Scientist: The binder covers a long helix rich in arginine and lysine, plus a neighbouring strand and loops, on an HPF/RaiA family ribosome-associated protein from Flavobacteriaceae.

The target is: MNVRIEYIQMPVSESMNTKVRRKLDKLVKKFDSIVKAEVTFKQDNDPAGQGKSCAIEVHAPGARLYVRSYSDNFEKSLNESTRDLKRKLRKRKTAMQRHRGVTP

The starting minibinder, 92 residues long, is: MSEEERRRERRKELIKLYSEIIDILRLIYDIMDEIFDFLIKILKNIIKNNPGSELGKIASILLSIVISLALIFMEIMDRIIEEVKRRKRRAQ

Here is the predicted structure of the unmutated complex.
């Protein structure tokens, strides 16, 4: 799987890169149709300090899935985005079972 | 405590509440997904083990119904989770 990690106007963090790759690796093991993933970390203006965002875009055959989460911590945002991405992947898997079923 | 500190504290509590609601919704989603996945597996096994039989035909109809219900459930949960996420974002 091709993974691209982007940091918008902020320094690259190798510890965060490792966490991203670990989380995406788990998803690829459960959802074997993932072709490409793009992860974007960005600090938005937010007076409450909740502007640390993580967006994940995943490309799979016939689908492009996108999630984004905001929090006060980039790792928390990554965790939330990963959970939402997993939910969307499960929905896609169920929809594909309708097309791959043994119904007459 | 100043008025600004009180507002910031209330905002933090509201954000925490929305986060807890989202976590509960994700948990419900995961449980129901496991139930639907189990039912789908059972029905597929019945179809596989009873080719060309009336039992296999009935299981095929039930499988289609269960898959449709699972997708409706997932769509509804997606909408609810995204709405709570929007409200959390607005509280920030």
């Amino acid at each position: 799987m091709n993974v691209r990690i982007e940091y918008i106007q902020m320094p690259v963090s190798e510890s965060m890169n490792t966490k991203v790759r670990r989380k995406l690796d788990k998803l690829v093991k459960k959802f074997d149709s993932i072709v490409k993933a793009e992860v974007t970390f960005k600090q938005d203006n937010d007076p409450a300090g909740q502007g640390k965002s993580c967006a994940i875009e995943v490309h799979a055959p016939g689908a492009r899935l996108y999630v984004r989460s905001y929090s006060d911590n980039f790792e928390k945002s990554l965790n939330e985005s990963t959970r939402d991405l997993k939910r969307k992947l499960r929905k896609r898997k169920t929809a594909m079972q309708r097309h791959r079923g043994v119904t007459p | 405590m100043s008025e600004e500190e009180r507002r910031r504290e209330r905002r933090k509590e509201l954000i925490k509440l929305y986060s807890e609601i989202i976590d509960i919704l994700r948990l419900i989603y995961d449980i129901m997904d496991e139930i639907f996945d189990f039912l789908i597996k059972i029905l597929k096994n019945i179809i596989k083990n009873n080719p060309g039989s009336e039992l296999g035909k009935i299981a095929s109809i039930l499988l289609s119904i269960v898959i449709s219900l699972a997708l409706i459930f997932m769509e509804i949960m997606d909408r609810i989770i995204e709405e709570v996420k929007r409200r959390k974002r607005r509280a920030q």

Colleague: Every structure and binding outcome we discuss is a computed prediction, not a measurement.

Scientist: Would Met74Arg, in the binder's second helix, count as an affinity-maturing change?

Colleague: No, it sharply erodes predicted affinity. Met74 rests against target Lys91 and Thr94, while the arginine variant has no reliable bound arrangement. A positive charge probably suits this basic patch poorly.

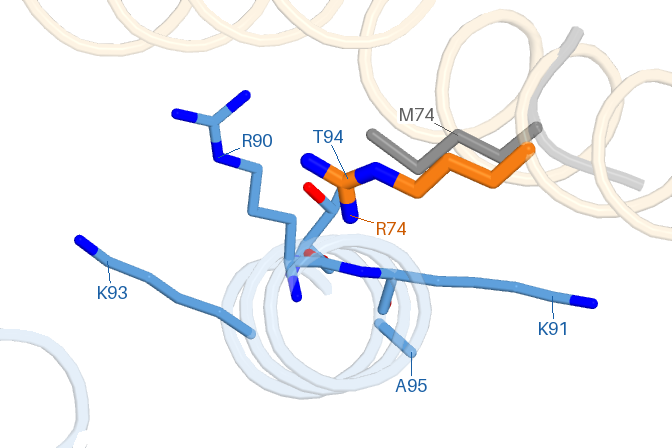
Met74Arg overlaid on the earlier pose near target Arg90, Lys91 and Thr94, with the old side chain gray, the new one orange and target residues blue. Dashes in these pictures mark polar contacts in a single prediction; the text goes by what most predictions agree on, which may be fewer bonds.

Scientist: If Ser60Thr, in the same helix, were the only difference, would binding remain the same?

Colleague: Yes, predicted binding is about the same. Neither side chain holds a contact with the target, and Ser60 stays.

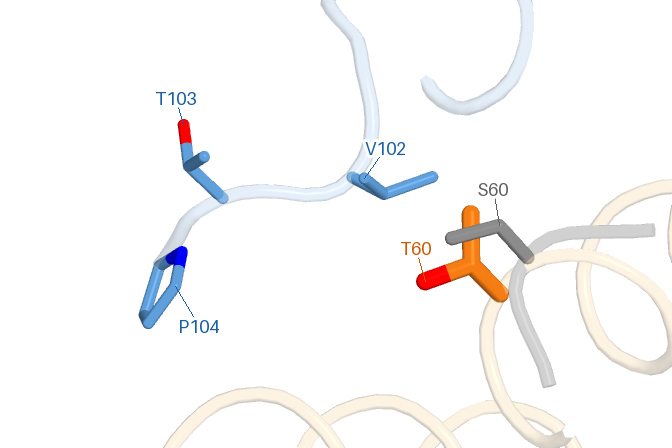
Ser60Thr near target Val102, Thr103 and Pro104.

Scientist: Is the Leu71Val+Gln92His version a better binder than the parent sequence, our best so far?

Colleague: No, they are predicted to be on par, so neither change is kept. In the second helix, Val71 retains leucine's contacts with target Thr94 and Ala95 and adds Arg98. At the binder's tip, His92 trades a hydrogen bond to target Gln50 for contact with Asp46. Binder Asp78 and Glu82 also gain salt bridges to target Lys88.

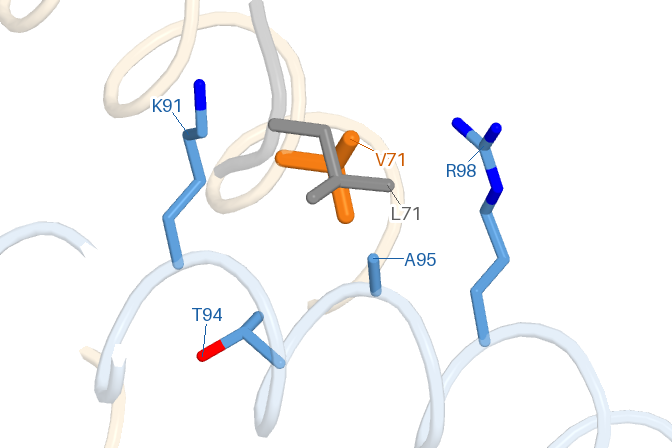
Leu71Val with target Thr94, Ala95 and Arg98.

Scientist: Would Ala70Asn, in the second helix, mature affinity?

Colleague: No, predicted affinity falls. Alanine only grazes target Thr94, whereas asparagine presses against it. Enclosing a polar amide without a hydrogen bond may cost more than the contact returns.

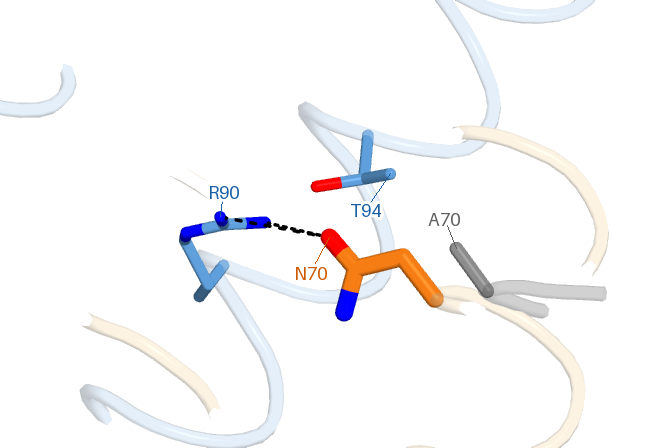
Ala70Asn with target Arg90 and Thr94.

Scientist: With only Arg26Tyr, in the first helix, would binding stay the same?

Colleague: No, it is predicted to increase, and Tyr26 enters the parent sequence. Arginine forms a salt bridge with target Asp84 but lies against the like-charged Arg83. Tyrosine packs against target Arg83 and Arg87 and hydrogen-bonds to Asp84 and Arg87. It plausibly relieves repulsion while still satisfying polar neighbours.

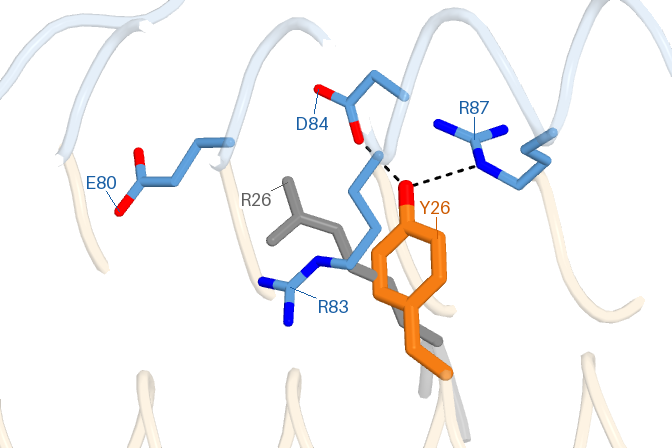
Arg26Tyr with target Arg83, Asp84 and Arg87.

Scientist: Does Ser68Asp, in the second helix, make a better binder?

Colleague: No, the two are modelled as on par, so Ser68 stays. A glancing contact with target Arg98 becomes a salt bridge, whose benefit may be offset by the cost of stripping water from the charges.

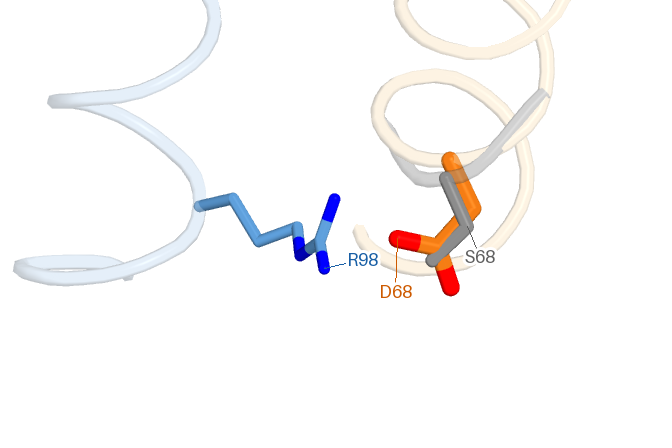
Ser68Asp with target Arg98.

Scientist: Would Met74Thr be considered affinity-maturing?

Colleague: No, it greatly erodes predicted affinity. Methionine now spans target Arg90, Lys91 and Thr94, but threonine reaches only Lys91. The short, branched side chain probably leaves a gap, and a new salt bridge from binder Asp37 to target Lys93 does not compensate.

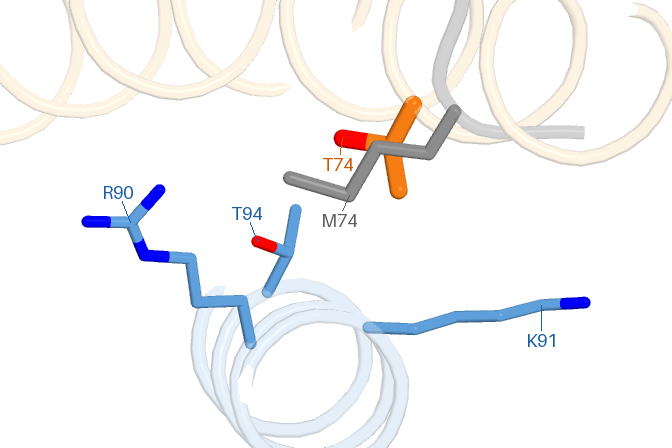
Met74Thr with target Arg90, Lys91 and Thr94.

Scientist: If Leu71Val were the only difference from the parent sequence, would binding hold steady?

Colleague: No, it is predicted to drop steeply. Valine keeps target Thr94 and Arg98 but loses Ala95, perhaps for lack of reach. The earlier, neutral trial with valine had Arg26 and His92 in the binder, so context seems to matter.

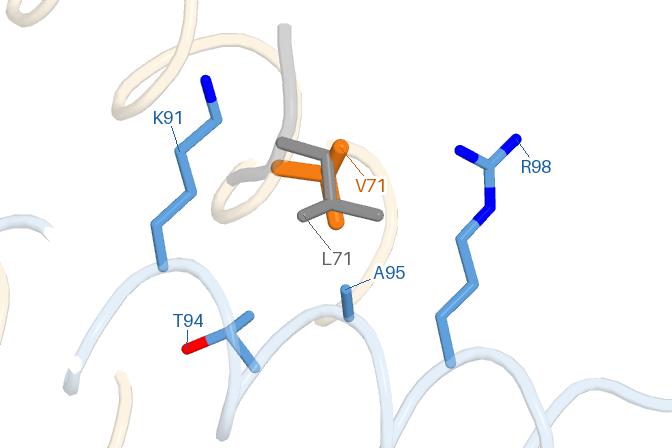
Leu71Val with target Lys91, Thr94, Ala95 and Arg98.

Scientist: Is Tyr26His+Leu71Ile a better binder than the parent sequence?

Colleague: No, it is predicted to be poorer. His26 touches target Arg83 but lacks tyrosine's hydrogen bonds to Asp84 and Arg87. Ile71 keeps target Arg98 and loses Thr94 and Ala95. Both positions shed contacts, so neither change can take the blame alone.

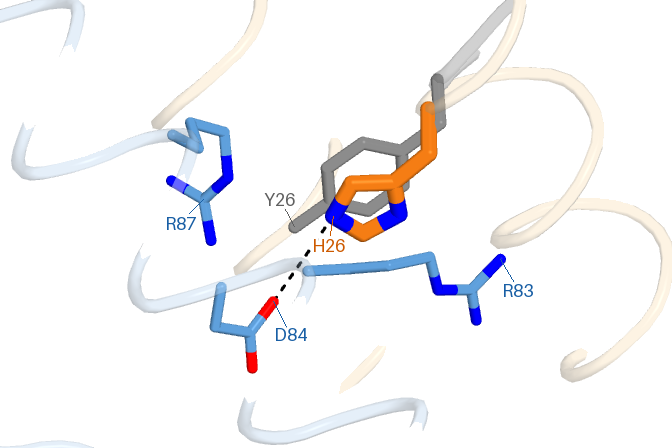
Tyr26His with target Arg83, Asp84 and Arg87.

Scientist: Does Tyr26Gly mature affinity?

Colleague: No, computed affinity declines. Without a side chain, the contacts with target Arg83, Asp84 and Arg87 vanish. Glycine may also loosen the binder's helix.

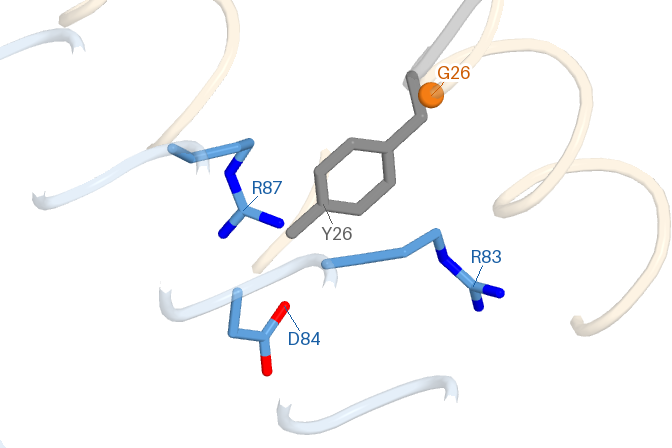
Tyr26Gly with target Arg83, Asp84 and Arg87.

Scientist: Would Leu71Arg alone leave binding unchanged?

Colleague: No, predicted binding decreases greatly. Arginine still touches target Thr94 and Arg98, but loses Ala95 and puts its charge beside Arg98. Repulsion may unsettle the whole patch, since binder Met74 also loses target Arg90 and Lys91.

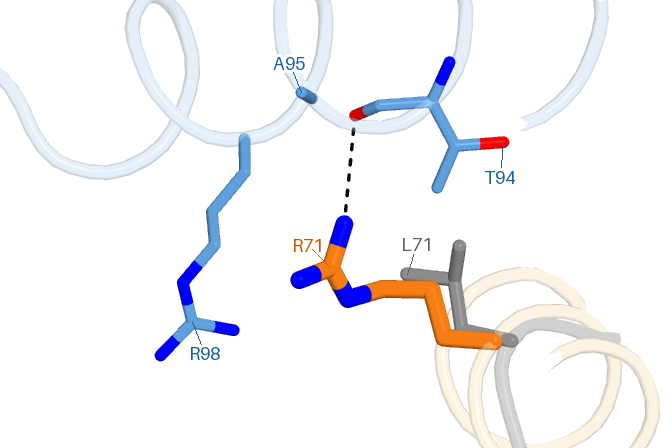
Leu71Arg with target Thr94, Ala95 and Arg98, the old binder overlaid on the new pose.

Scientist: Is the version with Asp37Gln, in the first helix, a better binder?

Colleague: Yes, it is predicted to be better, and the parent sequence now carries Gln37 alongside Tyr26. Aspartate has no lasting target contact, whereas glutamine hydrogen-bonds to target Thr94. Its extra length probably brings the amide within reach.

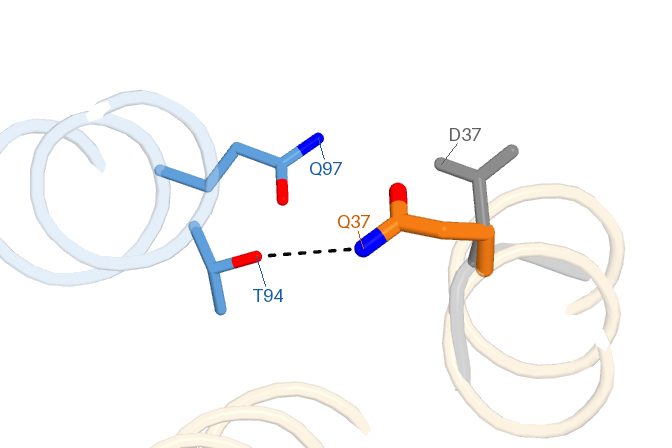
Asp37Gln with target Thr94 and Gln97.

Scientist: Would Ser60Ala be an affinity-maturing change?

Colleague: No, predicted affinity stays flat. Neither residue steadily engages the target, and serine is retained.

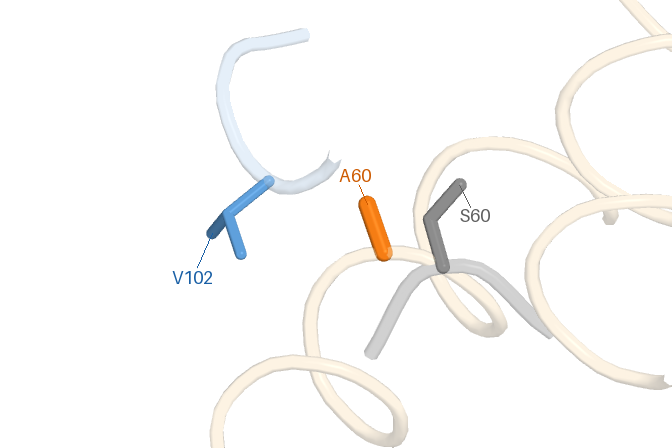
Ser60Ala near target Val102.

Scientist: If Gln92Tyr were the only difference, would binding remain the same?

Colleague: No, it is expected to decrease. Both residues touch and hydrogen-bond to target Gln50, but glutamine also bonds to the backbone of target Tyr70. Losing that second anchor is the likely cost.

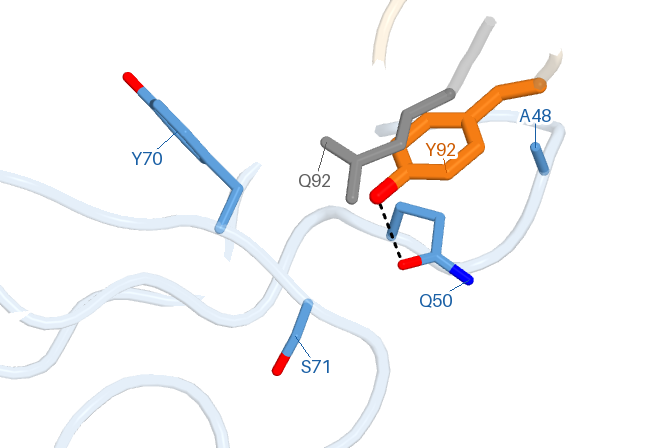
Gln92Tyr with target Gln50 and Tyr70.

Scientist: Is Tyr26His+Met74Leu a better binder than the parent sequence?

Colleague: Yes, it is predicted to bind better, and both changes are carried forward. His26 keeps tyrosine's hydrogen bonds to target Asp84 and Arg87, adds one to Arg83, and lies against both arginines. Leu74 holds target Lys91 and Thr94 but gives up Arg90, against which binder Tyr29 and Asp30 now pack. Binder Glu34 also gains a salt bridge to target Lys30. Neither change is tested alone, so the credit belongs to the pair.

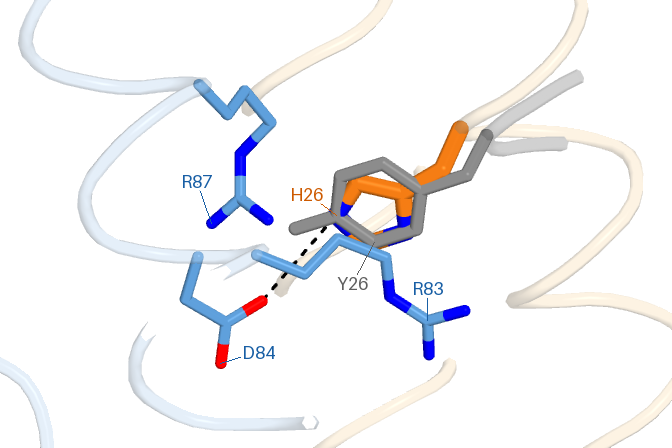
Tyr26His with target Arg83, Asp84 and Arg87.

Scientist: Would Asp33His, in the first helix, mature affinity?

Colleague: No, it severely erodes predicted affinity. Aspartate nestles against target Arg90 and forms a salt bridge with it. With histidine, the binder sits differently and this residue merely brushes target Gly62. The charge pair probably helps hold the binder in position.

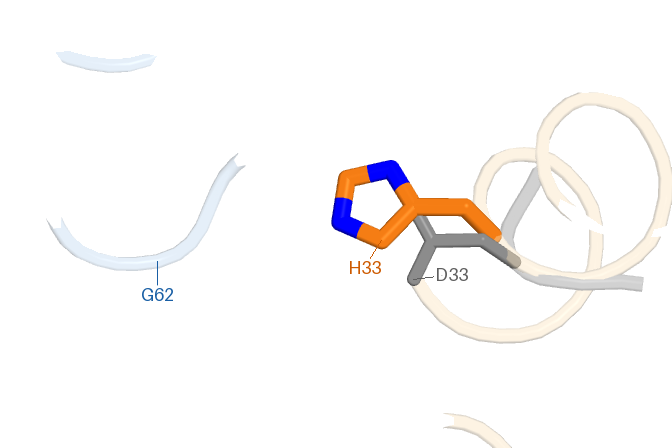
Asp33His with target Gly62, the old binder overlaid on the new pose.

Scientist: With just Ser64Ala, in the second helix, would binding be the same?

Colleague: Yes, roughly the same in the prediction, so Ser64 stays. Neither residue makes a stable target contact, although binder Gln92 picks up packing against target Tyr70.

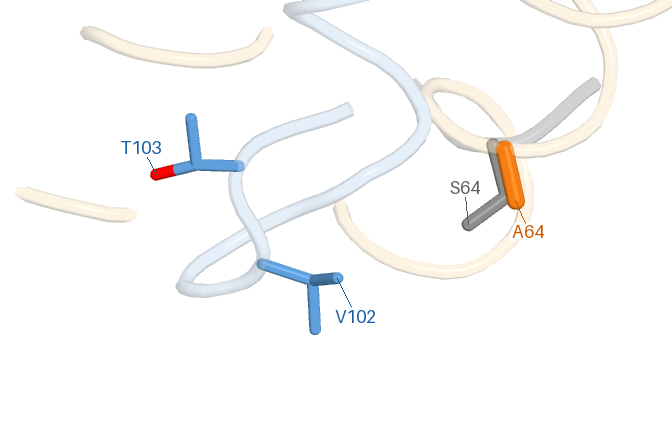
Ser64Ala near target Val102 and Thr103.

Scientist: Does His26Asn+Gln37Asp give a better binder?

Colleague: No, it is predicted to be far poorer. Asn26 still touches target Arg83 and bonds to Arg87, but loses the hydrogen bonds to Arg83 and Asp84. Asp37 exchanges hydrogen bonds to target Thr94 and Gln97 for a salt bridge with Arg90. That bridge apparently cannot replace the lost bonds, though the trial does not separate the two changes.

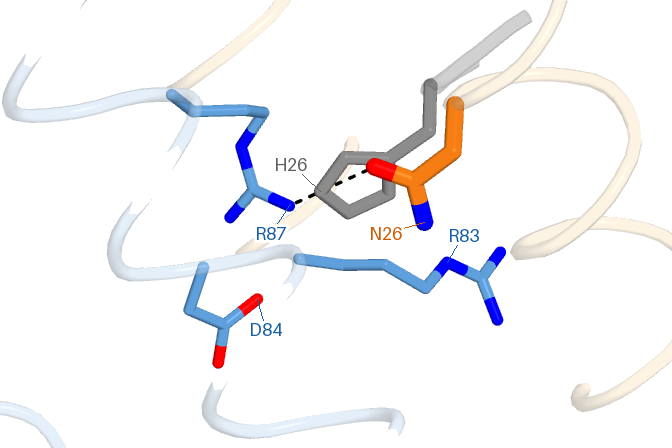
His26Asn with target Arg83, Asp84 and Arg87.

Scientist: Would Ser60Gln+Asp78Glu, both in the second helix, be considered affinity-maturing?

Colleague: No, predicted affinity falls sharply. Gln60 loses serine's faint contact with target Thr103. Glu78 keeps the salt bridges to target Arg87, Lys88 and Lys91 but no longer packs against Lys91, and binder Glu82 loses its bridge to target Lys88. The longer acid may fit less well, but these small differences do not fully explain the drop, and neither change is isolated.

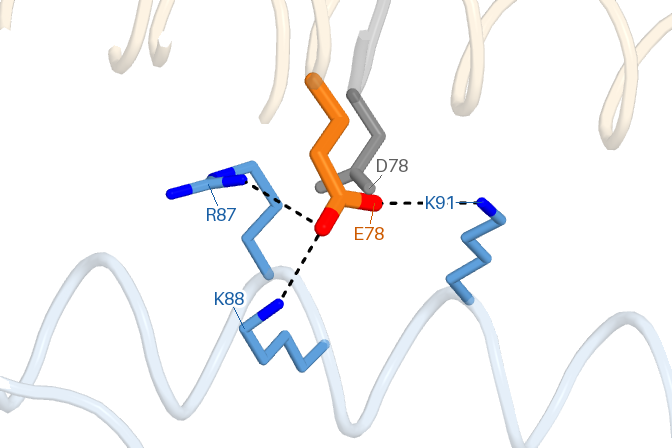
Asp78Glu with target Arg87, Lys88 and Lys91.

Scientist: Which design comes out best overall?

Colleague: The one carrying Arg26His+Asp37Gln+Met74Leu relative to the start. It is predicted to bind far better than the starting design, with a confidently modelled interface.

Its sequence is: MSEEERRRERRKELIKLYSEIIDILHLIYDIMDEIFQFLIKILKNIIKNNPGSELGKIASILLSIVISLALIFLEIMDRIIEEVKRRKRRAQ

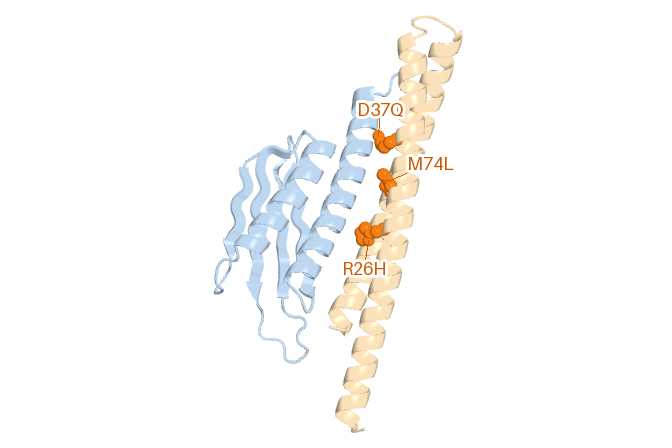
The whole final complex, with the target pale blue, the binder pale orange and the side chains that differ from the start as orange spheres.

Scientist: What does this target want from a binder?

Colleague: The predictions favor acids facing its basic helix: binder Asp23 at target Arg83, binder Asp30, Asp33 and Glu34 at target Arg90, and binder Glu75, Asp78 and Glu82 along target Arg87, Lys88 and Lys91. Asp33 looks especially worth keeping, though an extra salt bridge, as at binder position 68, need not help.

They also favor a hydrogen-bonding ring at binder position 26, either tyrosine or, alongside Leu74 and Gln37, histidine. Glutamine suits binder position 37, reaching target Thr94 and Gln97, and position 92, linking target Gln50 and Tyr70. Around target Thr94, they prefer nonpolar side chains with enough reach: leucine at binder position 71, and methionine or, together with His26, leucine at 74.

In the binder, the predictions argue against arginine or beta-branched residues at 71 and 74, asparagine at 70, glycine at 26, histidine at 33 and tyrosine at 92. Small swaps at 60 and 64 make little predicted difference.